Q: An aspartate sits between an arginine and a methionine, on a loop at the edge of a helix. Which protein is this?

A: The acid stress chaperone HdeA from Rhodospirillales, here paired with a nanobody. Every structure and binding outcome that follows is a model's prediction, not a measurement.

Q: These are the sequences, each numbered sequentially.

Target: MSKSIVTRLAAAALVTGSVLGTAGLAAAQDMNAMYSQYHQAIRAAEVCRDMKLDPATWSKVSTYIDQKINYEIPAGQRLTLIEAAKTDTRVLVEKKGCDSEDVGALLGLYDSELASL

Starting nanobody: QVQLVESGGGSVQPGESLRLSCQASGRIFDKLAMAWYRQAPGKQRELVARITSRGYLQYGDSAWGRFTISRDNTRNTVYLQMTSLNVEDTAVYYCNGALYINGSPGPVKSYWGRGTQVTVSS

Co-folded model of the target and the binder:
Amino acid sequence: MSKSIVTRLAAAALVTGSVLGTAGLAAAQDMNAMYSQYHQAIRAAEVCRDMKLDPATWSKVSTYIDQKINYEIPAGQRLTLIEAAKTDTRVLVEKKGCDSEDVGALLGLYDSELASL
Amino acid sequence: QVQLVESGGGSVQPGESLRLSCQASGRIFDKLAMAWYRQAPGKQRELVARITSRGYLQYGDSAWGRFTISRDNTRNTVYLQMTSLNVEDTAVYYCNGALYINGSPGPVKSYWGRGTQVTVSS
């Protein structure tokens, strides 16, 4: 019944085109997926580790993520992606738990890239 | 220091409901992630349900769909509402409180109650 975040993201079609337009589309999809995954990682840490980023830490994390996506996602789309990431991660944790492989991958991303900022 | 006292355990028949309570002493209850664990004879302790200080939920496989965890910060109390109980739910149920600091991978402090017995038999 439930779907993992990994399964949802893996539904994206593989595009092997060498044309300019195809490369641009694939890059935009990669940026949205990357943005979502970072916010899923943050929410997993907040839920599993009972934390809330203070405003200063949030600013550092937000800047880091924006740099990773080259500031290419418009503000309205970022809000949509953040809200979906929060919801999807909360549901994932409620159903599979913080010790699951899927949630563990998100916590690993948080630990490796975001926790030290 | 925090003390946790469970209550509400007892003997019930399959299909019945039971509500466990756990009251915490001290001033830091609202900063604790609270949880219920259980341990049946000969088995390892397992997570039943968890609720963070901010209200986020996590359920173990055995509890999903049948049990509900909630908390009342004004009473320093966490609850476990159990429905549709079956004999596999027979166990000692333990209240747990965990304090995290700055997203630490594990809690910096962990508190446990002495447990309350739940027995489901026909």
């Amino acid at each position: 019944m439930s779907k993992s975040i990994v399964t949802r993201l893996a539904a994206a079609a593989l595009v092997t085109g060498s044309v300019l337009g195809t490369a641009g589309l694939a890059a935009a999809q990669d940026m949205n997926a990357m943005y979502s995954q970072y916010h899923q990682a943050i929410r997993a840490a907040e839920v599993c580790r009972d934390m809330k980023l203070d405003p200063a830490t949030w600013s550092k994390v937000s800047t880091y993520i924006d740099q990773k996506i080259n500031y290419e996602i418009p503000a309205g789309q970022r809000l949509t992606l953040i809200e979906a990431a929060k919801t999807d991660t909360r549901v994932l944790v409620e159903k599979k738990g913080c010790d699951s492989e899927d949630v563990g991958a998100l916590l690993g991303l948080y630990d490796s890239e975001l926790a030290s900022l | 220091q925090v003390q946790l006292v469970e209550s509400g355990g007892g003997s019930v028949q399959p299909g019945e409901s039971l509500r466990l309570s756990c009251q915490a002493s001290g001033r830091i209850f609202d900063k604790l992630a609270m949880a219920w664990y259980r341990q049946a004879p000969g088995k390892q302790r397992e997570l039943v349900a968890r609720i963070t200080s901010r209200g986020y939920l996590q359920y173990g496989d055995s509890a999903w769909g049948r049990f509900t965890i909630s908390r009342d910060n004004t009473r320093n109390t966490v609850y476990l509402q159990m429905t549709s109980l079956n004999v596999e739910d027979t166990a000692v149920y333990y209240c747990n409180g965990a304090l995290y600091i700055n997203g630490s991978p594990g809690p910096v402090k962990s508190y446990w109650g002495r447990g309350t017995q739940v027995t489901v038999s026909s």

Substitutions are in the nanobody, the residues they touch are the target's, and each variant is compared with the template, the best design so far. What about T to Y at position 52, which touches that aspartate, D50, and Q to H at 58, which touches V93, G97 and C98?

A: Predicted binding is weaker, with no reliable pose. The rings may crowd these spots.

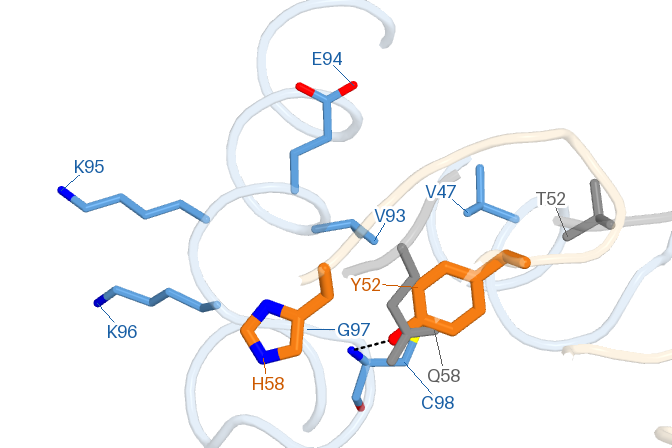
Positions 52 (T to Y) and 58 (Q to H) near target V47, V93 and C98, with old side chains gray, new ones orange and the target blue. These views use one predicted model apiece and draw its polar contacts as dashes; the discussion ignores those that don't recur across predictions.

Q: And L to Y at position 57, against E94, with Y to D at 100, against R49 and D50?

A: The calculation disfavors the pair and leaves the pose uncertain. Aspartate may be repelled by D50.

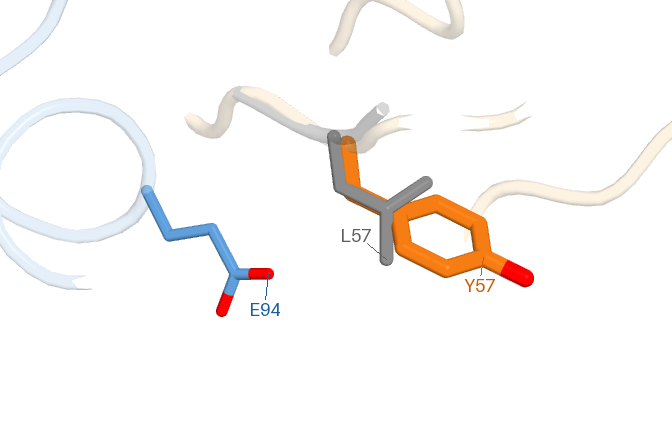
L to Y at 57 near target E94, overlaid on the template.

Q: Take A to R at position 33, touching D50; L to V at 57, touching E94; Y to I at 59, backbone-bonded to E94; and S to D at 104, grazing R49.

A: Predicted affinity falls sharply, and no dependable pose emerges. Arginine complements D50 in charge but may not fit in alanine's space.

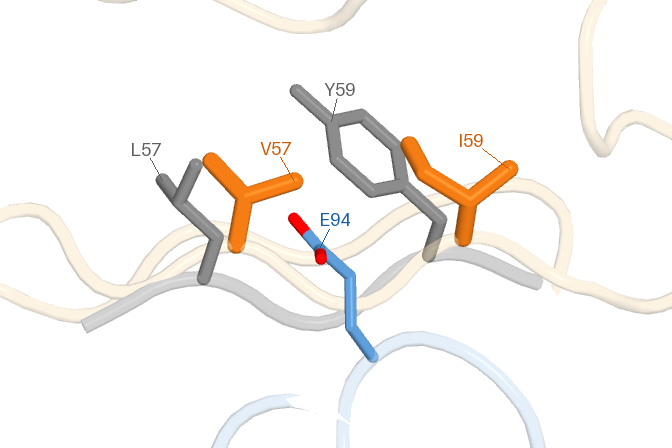
L to V at 57 and Y to I at 59 near target E94.

Q: The nanobody's R50 hydrogen-bonds to the backbone of V47 and C48. What about R to N at position 50, Y to L at 59 (by E94), Y to V at 100 (by R49 and D50), and G to A at 103 (grazing R49 and M51)?

A: Predicted binding is much weaker, the placement unclear. Asparagine is probably too short for arginine's bonds.

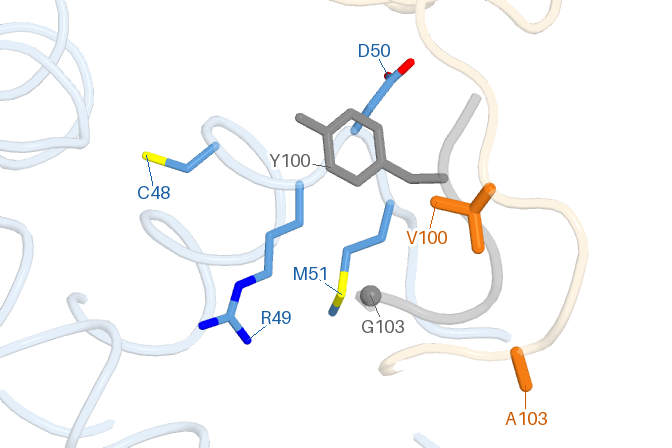
Y to V at 100 and G to A at 103 near target R49 to M51, overlaid on the template.

Q: Consider R to N at position 54, against the like-charged K52; Y to R at 59, by E94; and G to M at 103 and S to G at 104, both brushing R49.

A: These are predicted to impair binding severely. Without a trustworthy pose, the cause stays open.

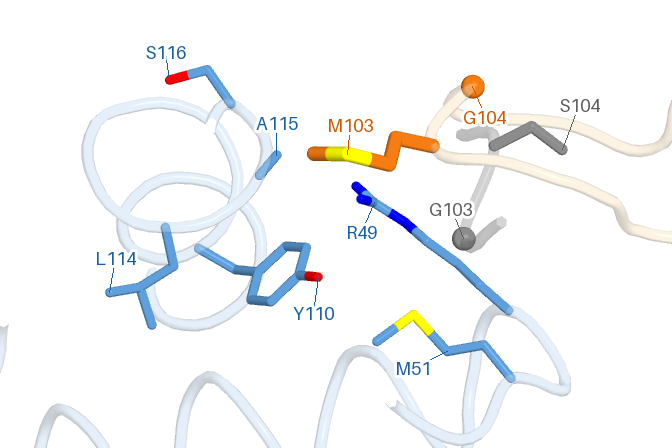
G to M at 103 and S to G at 104 near target R49 and M51, overlaid on the template.

Q: And L to T at position 57, on E94; Y to L at 100, on R49 and D50; and S to E at 104, near R49?

A: The calculation strongly disfavors them and settles on no pose. Leucine may poorly replace a ring lying against arginine.

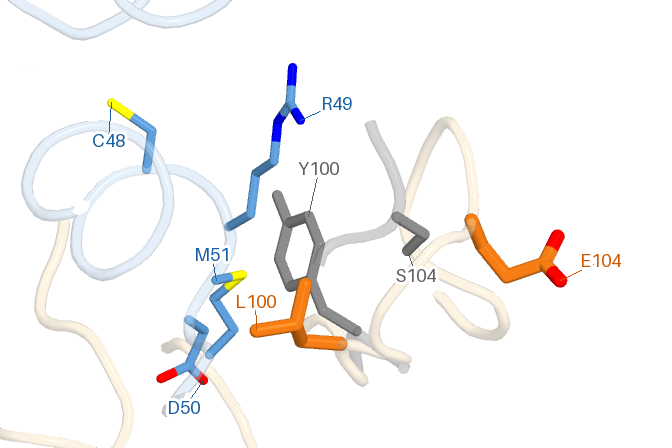
Y to L at 100 and S to E at 104 near target R49 and D50, overlaid on the template.

Q: What of L to F at position 32, grazing D50; R to T at 50, bonded to V47 and C48; and Y to N at 100, against R49 and D50?

A: Predicted affinity drops steeply, with the pose unresolved. Two large contacting side chains shrink, probably costing surface and hydrogen bonds.

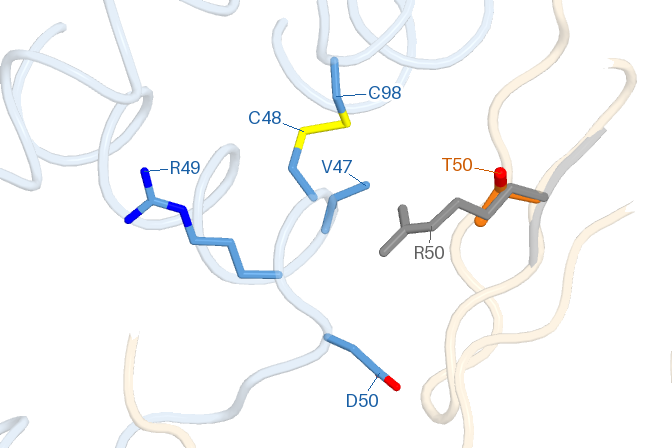
R to T at 50 near target V47 and C48, overlaid on the template.

Q: Suppose L to T at position 32 and Y to E at 100, the same neighbors of D50.

A: Predicted binding is weaker and the pose doubtful. The nanobody's L32 makes little contact, so losing tyrosine is the likelier cause.

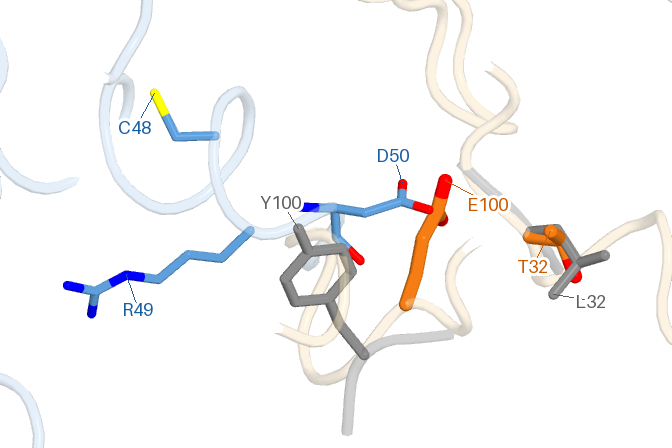
L to T at 32 and Y to E at 100 near target R49 and D50, overlaid on the template.

Q: What about Y to H at position 56, which hydrogen-bonds to R43 and touches V47 and R90, with P to K at 105, against R49?

A: Predicted binding is much stronger, and this becomes the template. Histidine keeps the R43 bond and rests on R43 and V47. Lysine stays against R49 and adds a salt bridge to D111, a plausible source of the gain, though neither substitution is isolated.

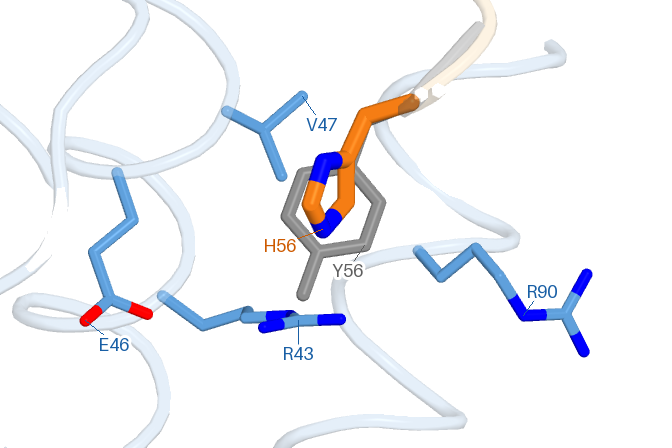
Y to H at 56 near target R43, V47 and R90.

Q: From there, take H to Y at position 56, bonded to R43; Q to E at 58, on G97 and C98; and K to R at 105, bridging to D111.

A: Predicted affinity rises, and all three carry forward. Tyrosine lies against V47 and R90 without the R43 bond. Glutamate adds a hydrogen bond to C98's backbone, while arginine keeps the bridge and presses against D111, despite R49's like charge nearby. These added contacts may explain the gain.

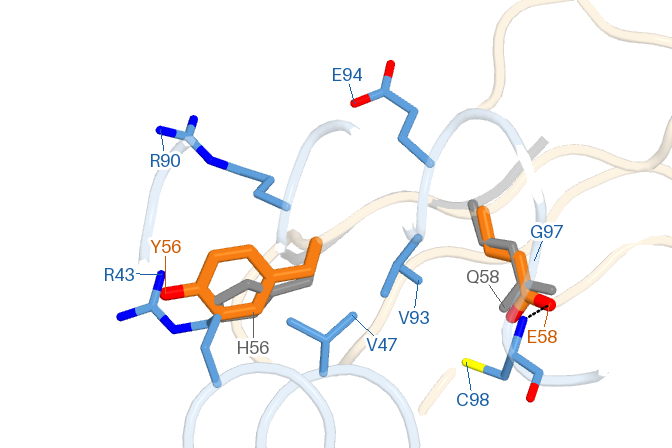
H to Y at 56 and Q to E at 58 near target V47, R90 and C98.

Q: And K to E at position 31, grazing D50; Y to Q at 100, on R49 and D50; N to Y at 102, bonded to K52's backbone; and S to Q at 104, grazing R49?

A: Predicted binding is far weaker, with no credible pose. Losing both the ring and asparagine's bond may be responsible.

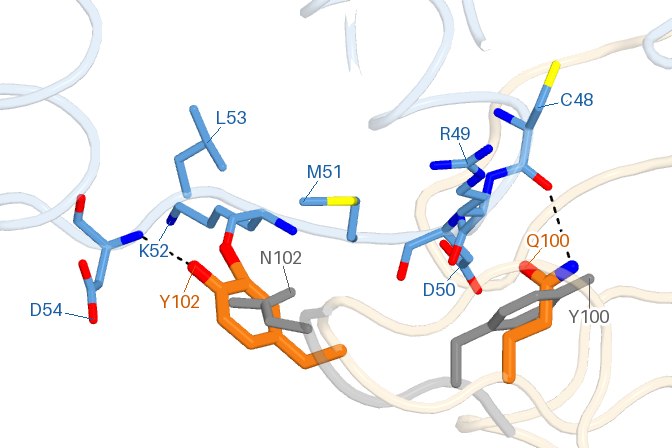
Y to Q at 100 and N to Y at 102 near target R49, D50 and K52.

Q: Take S to R at position 53, hydrogen-bonded to D50; Y to H at 59, against E94; and N to F at 102, bonded to K52.

A: The set is heavily disfavored by the calculation, its pose uncertain. Phenylalanine's side chain cannot hydrogen-bond, which may contribute.

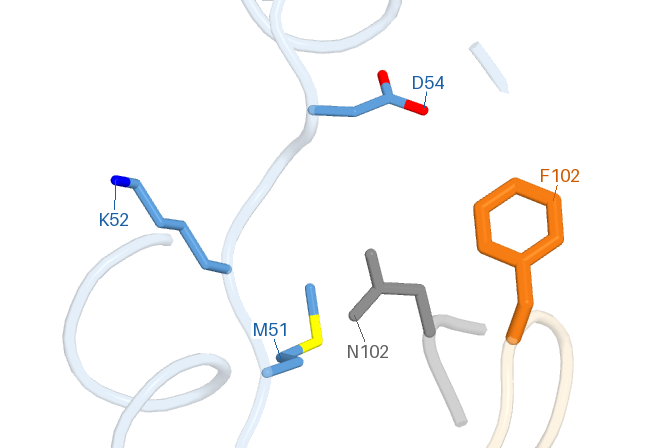
N to F at 102 near target M51 and K52, overlaid on the template.

Q: What about S to R at position 53, bonded to D50, alongside R to Q at 54, on K52; Y to F at 56, on V47 and R90; and I to R at 101, which has no steady contact?

A: These are predicted to improve binding and form the new template. Arginine at 53 hydrogen-bonds to D50 and adds a salt bridge, so it is tolerated in this company. Glutamine bonds to M51's backbone and removes a positive charge beside K52. Phenylalanine touches R43, V47 and R90, the nanobody's T52 now reaches V47, and position 101 still makes no lasting contact. Better charge matching probably helps, but the credit is shared.

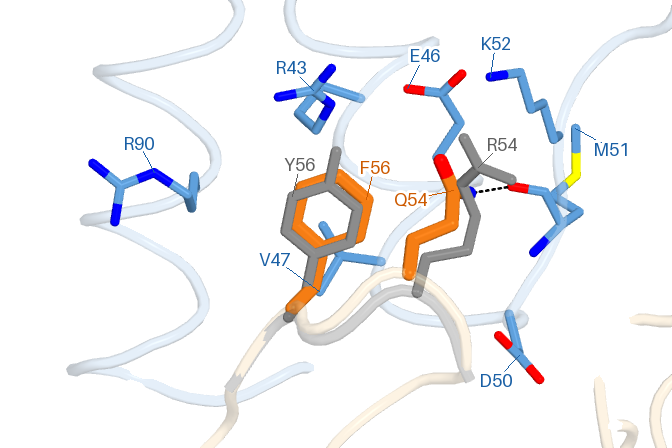
R to Q at 54 and Y to F at 56 near target V47, M51, K52 and R90.

Q: And R to N at position 53, bridging to D50; Q to N at 54, bonded to M51; and L to P at 57 and Y to D at 59, both on E94?

A: Predicted affinity plunges, leaving no firm pose. Asparagine cannot form the salt bridge, and proline may distort the backbone.

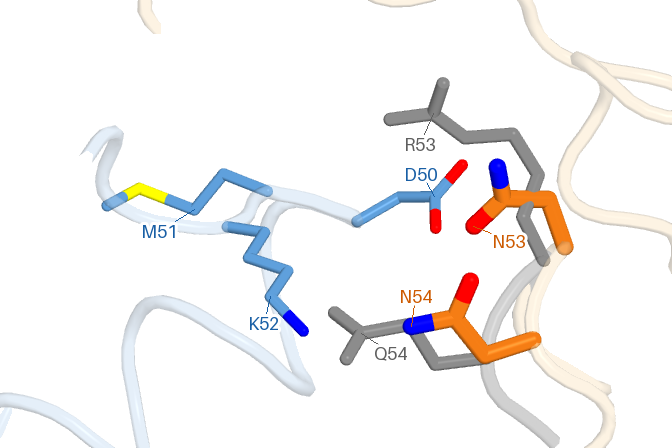
R to N at 53 and Q to N at 54 near target D50 to K52, overlaid on the template.

Q: Consider K to Y at position 31, grazing D50; T to I at 52, on V47 and D50; Y to W at 59, on E94; and S to R at 104, grazing R49.

A: Predicted binding is much weaker and the placement unreliable. Four larger side chains may overfill the interface.

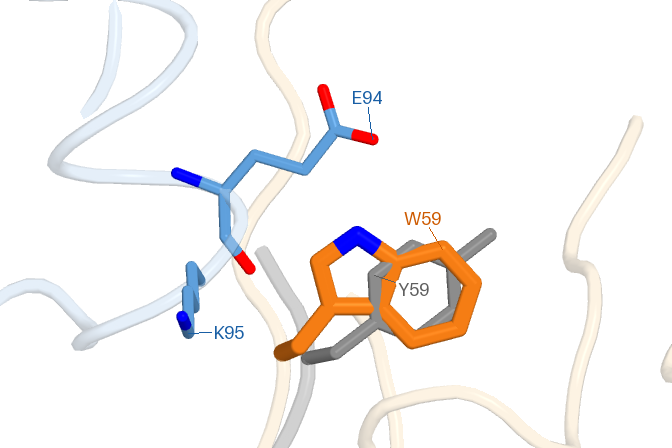
Y to W at 59 near target E94 and K95, overlaid on the template.

Q: What of F to Y at position 56, on R43, V47 and R90; L to R at 57, on E94; R to K at 105, bridging to D111; and S to E at 110, without steady contact?

A: Predicted affinity falls. Yet tyrosine bonds to R43, arginine forms a salt bridge with E94, and lysine keeps the D111 bridge, while glutamate has no lasting partner. Some packing against R43 and D111 is lost, but the contacts do not clearly explain the decline.

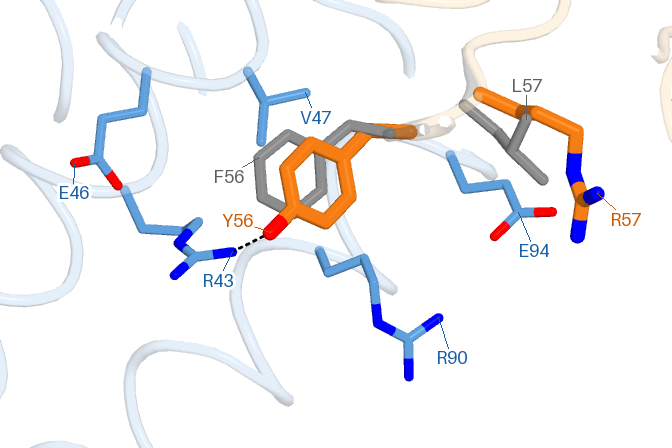
F to Y at 56 and L to R at 57 near target R43, V47 and E94.

Q: And Q to Y at position 54, bonded to M51; F to L at 56, on R43, V47 and R90; Y to K at 59, on E94; and Y to H at 100, on R49 and D50?

A: The calculation strongly disfavors them and cannot place the nanobody reliably. Replacing three contacting rings may cost too much packing.

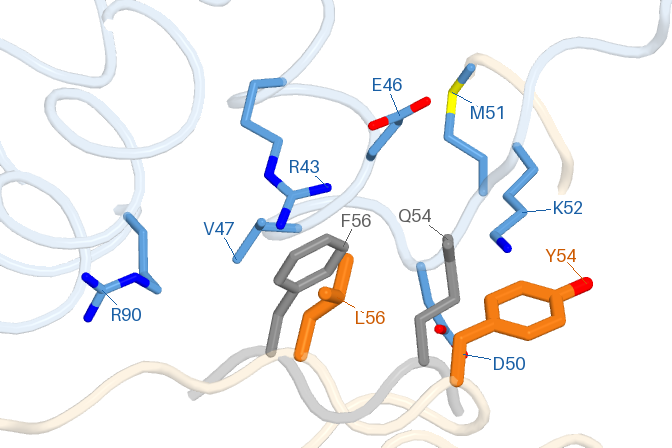
Q to Y at 54 and F to L at 56 near target V47, M51 and R90.

Q: Take R to Y at position 50, bonded to V47 and C48; L to H at 57, on E94; Y to W at 100, on R49 and D50; and R to K at 105, bridging to D111.

A: They are predicted to impair binding greatly, with the pose undetermined. Tyrosine probably cannot reproduce arginine's backbone bonds.

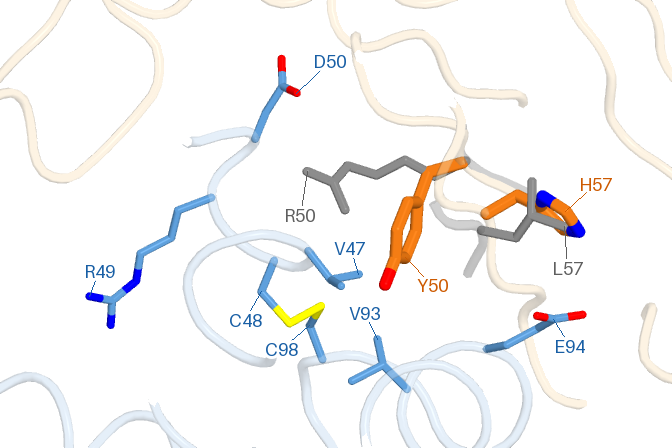
R to Y at 50 and L to H at 57 near target V47, C48 and E94, overlaid on the template.

Q: What about R to L at position 53, bridging to D50; F to P at 56, on R43, V47 and R90; Y to F at 59, on E94; and Y to N at 100, on R49 and D50?

A: Predicted binding is far weaker, with no convincing pose. Losing the salt bridge and two rings is a plausible reason.

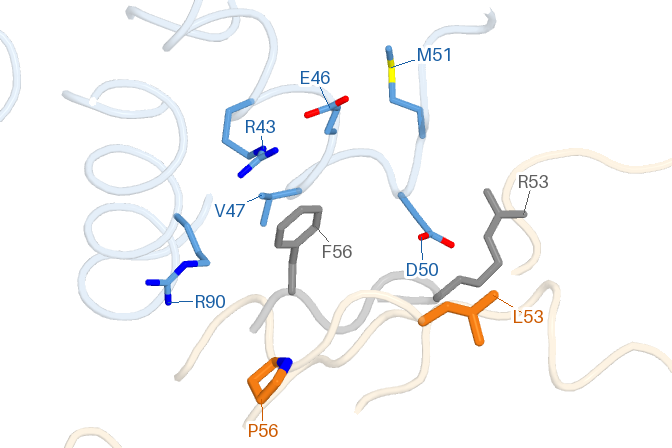
R to L at 53 and F to P at 56 near target V47, D50 and R90, overlaid on the template.

Q: Which design is best overall?

A: The template with R53, Q54, F56, E58, R101 and R105. Its modelled interface is confident, and its predicted binding is much stronger than the starting nanobody's.

Final nanobody: QVQLVESGGGSVQPGESLRLSCQASGRIFDKLAMAWYRQAPGKQRELVARITRQGFLEYGDSAWGRFTISRDNTRNTVYLQMTSLNVEDTAVYYCNGALYRNGSRGPVKSYWGRGTQVTVSS

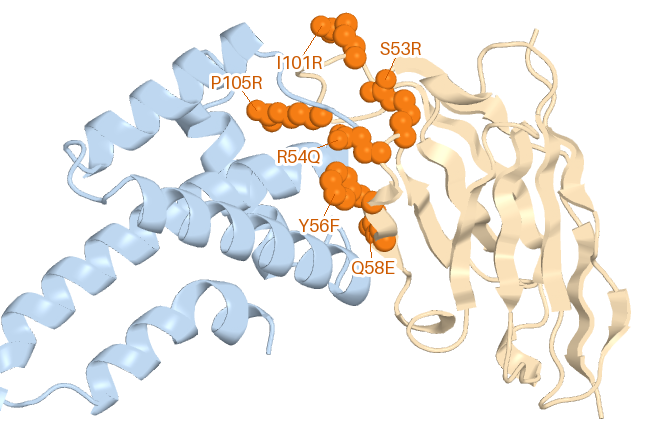
The final complex, with the target pale blue, the nanobody pale orange and side chains that differ from the start as orange spheres.

Q: What does this target want from a binder?

A: The predictions favor arginines at binder positions 53 and 105, pairing with the target's D50 and D111, and at 50, bonding to the backbone of V47 and C48. They favor a ring at 56 over V47, glutamine at 54 beside K52, and glutamate at 58 reaching C98's backbone.

They also favor keeping the binder's small A33 and T52 by D50, L57 and Y59 along E94, and Y100 against R49 and D50. Avoid replacing these or the binder's R50: every such variant has weaker predicted binding, though none changes just one position. Even a new salt bridge, as with E94, does not guarantee a predicted gain.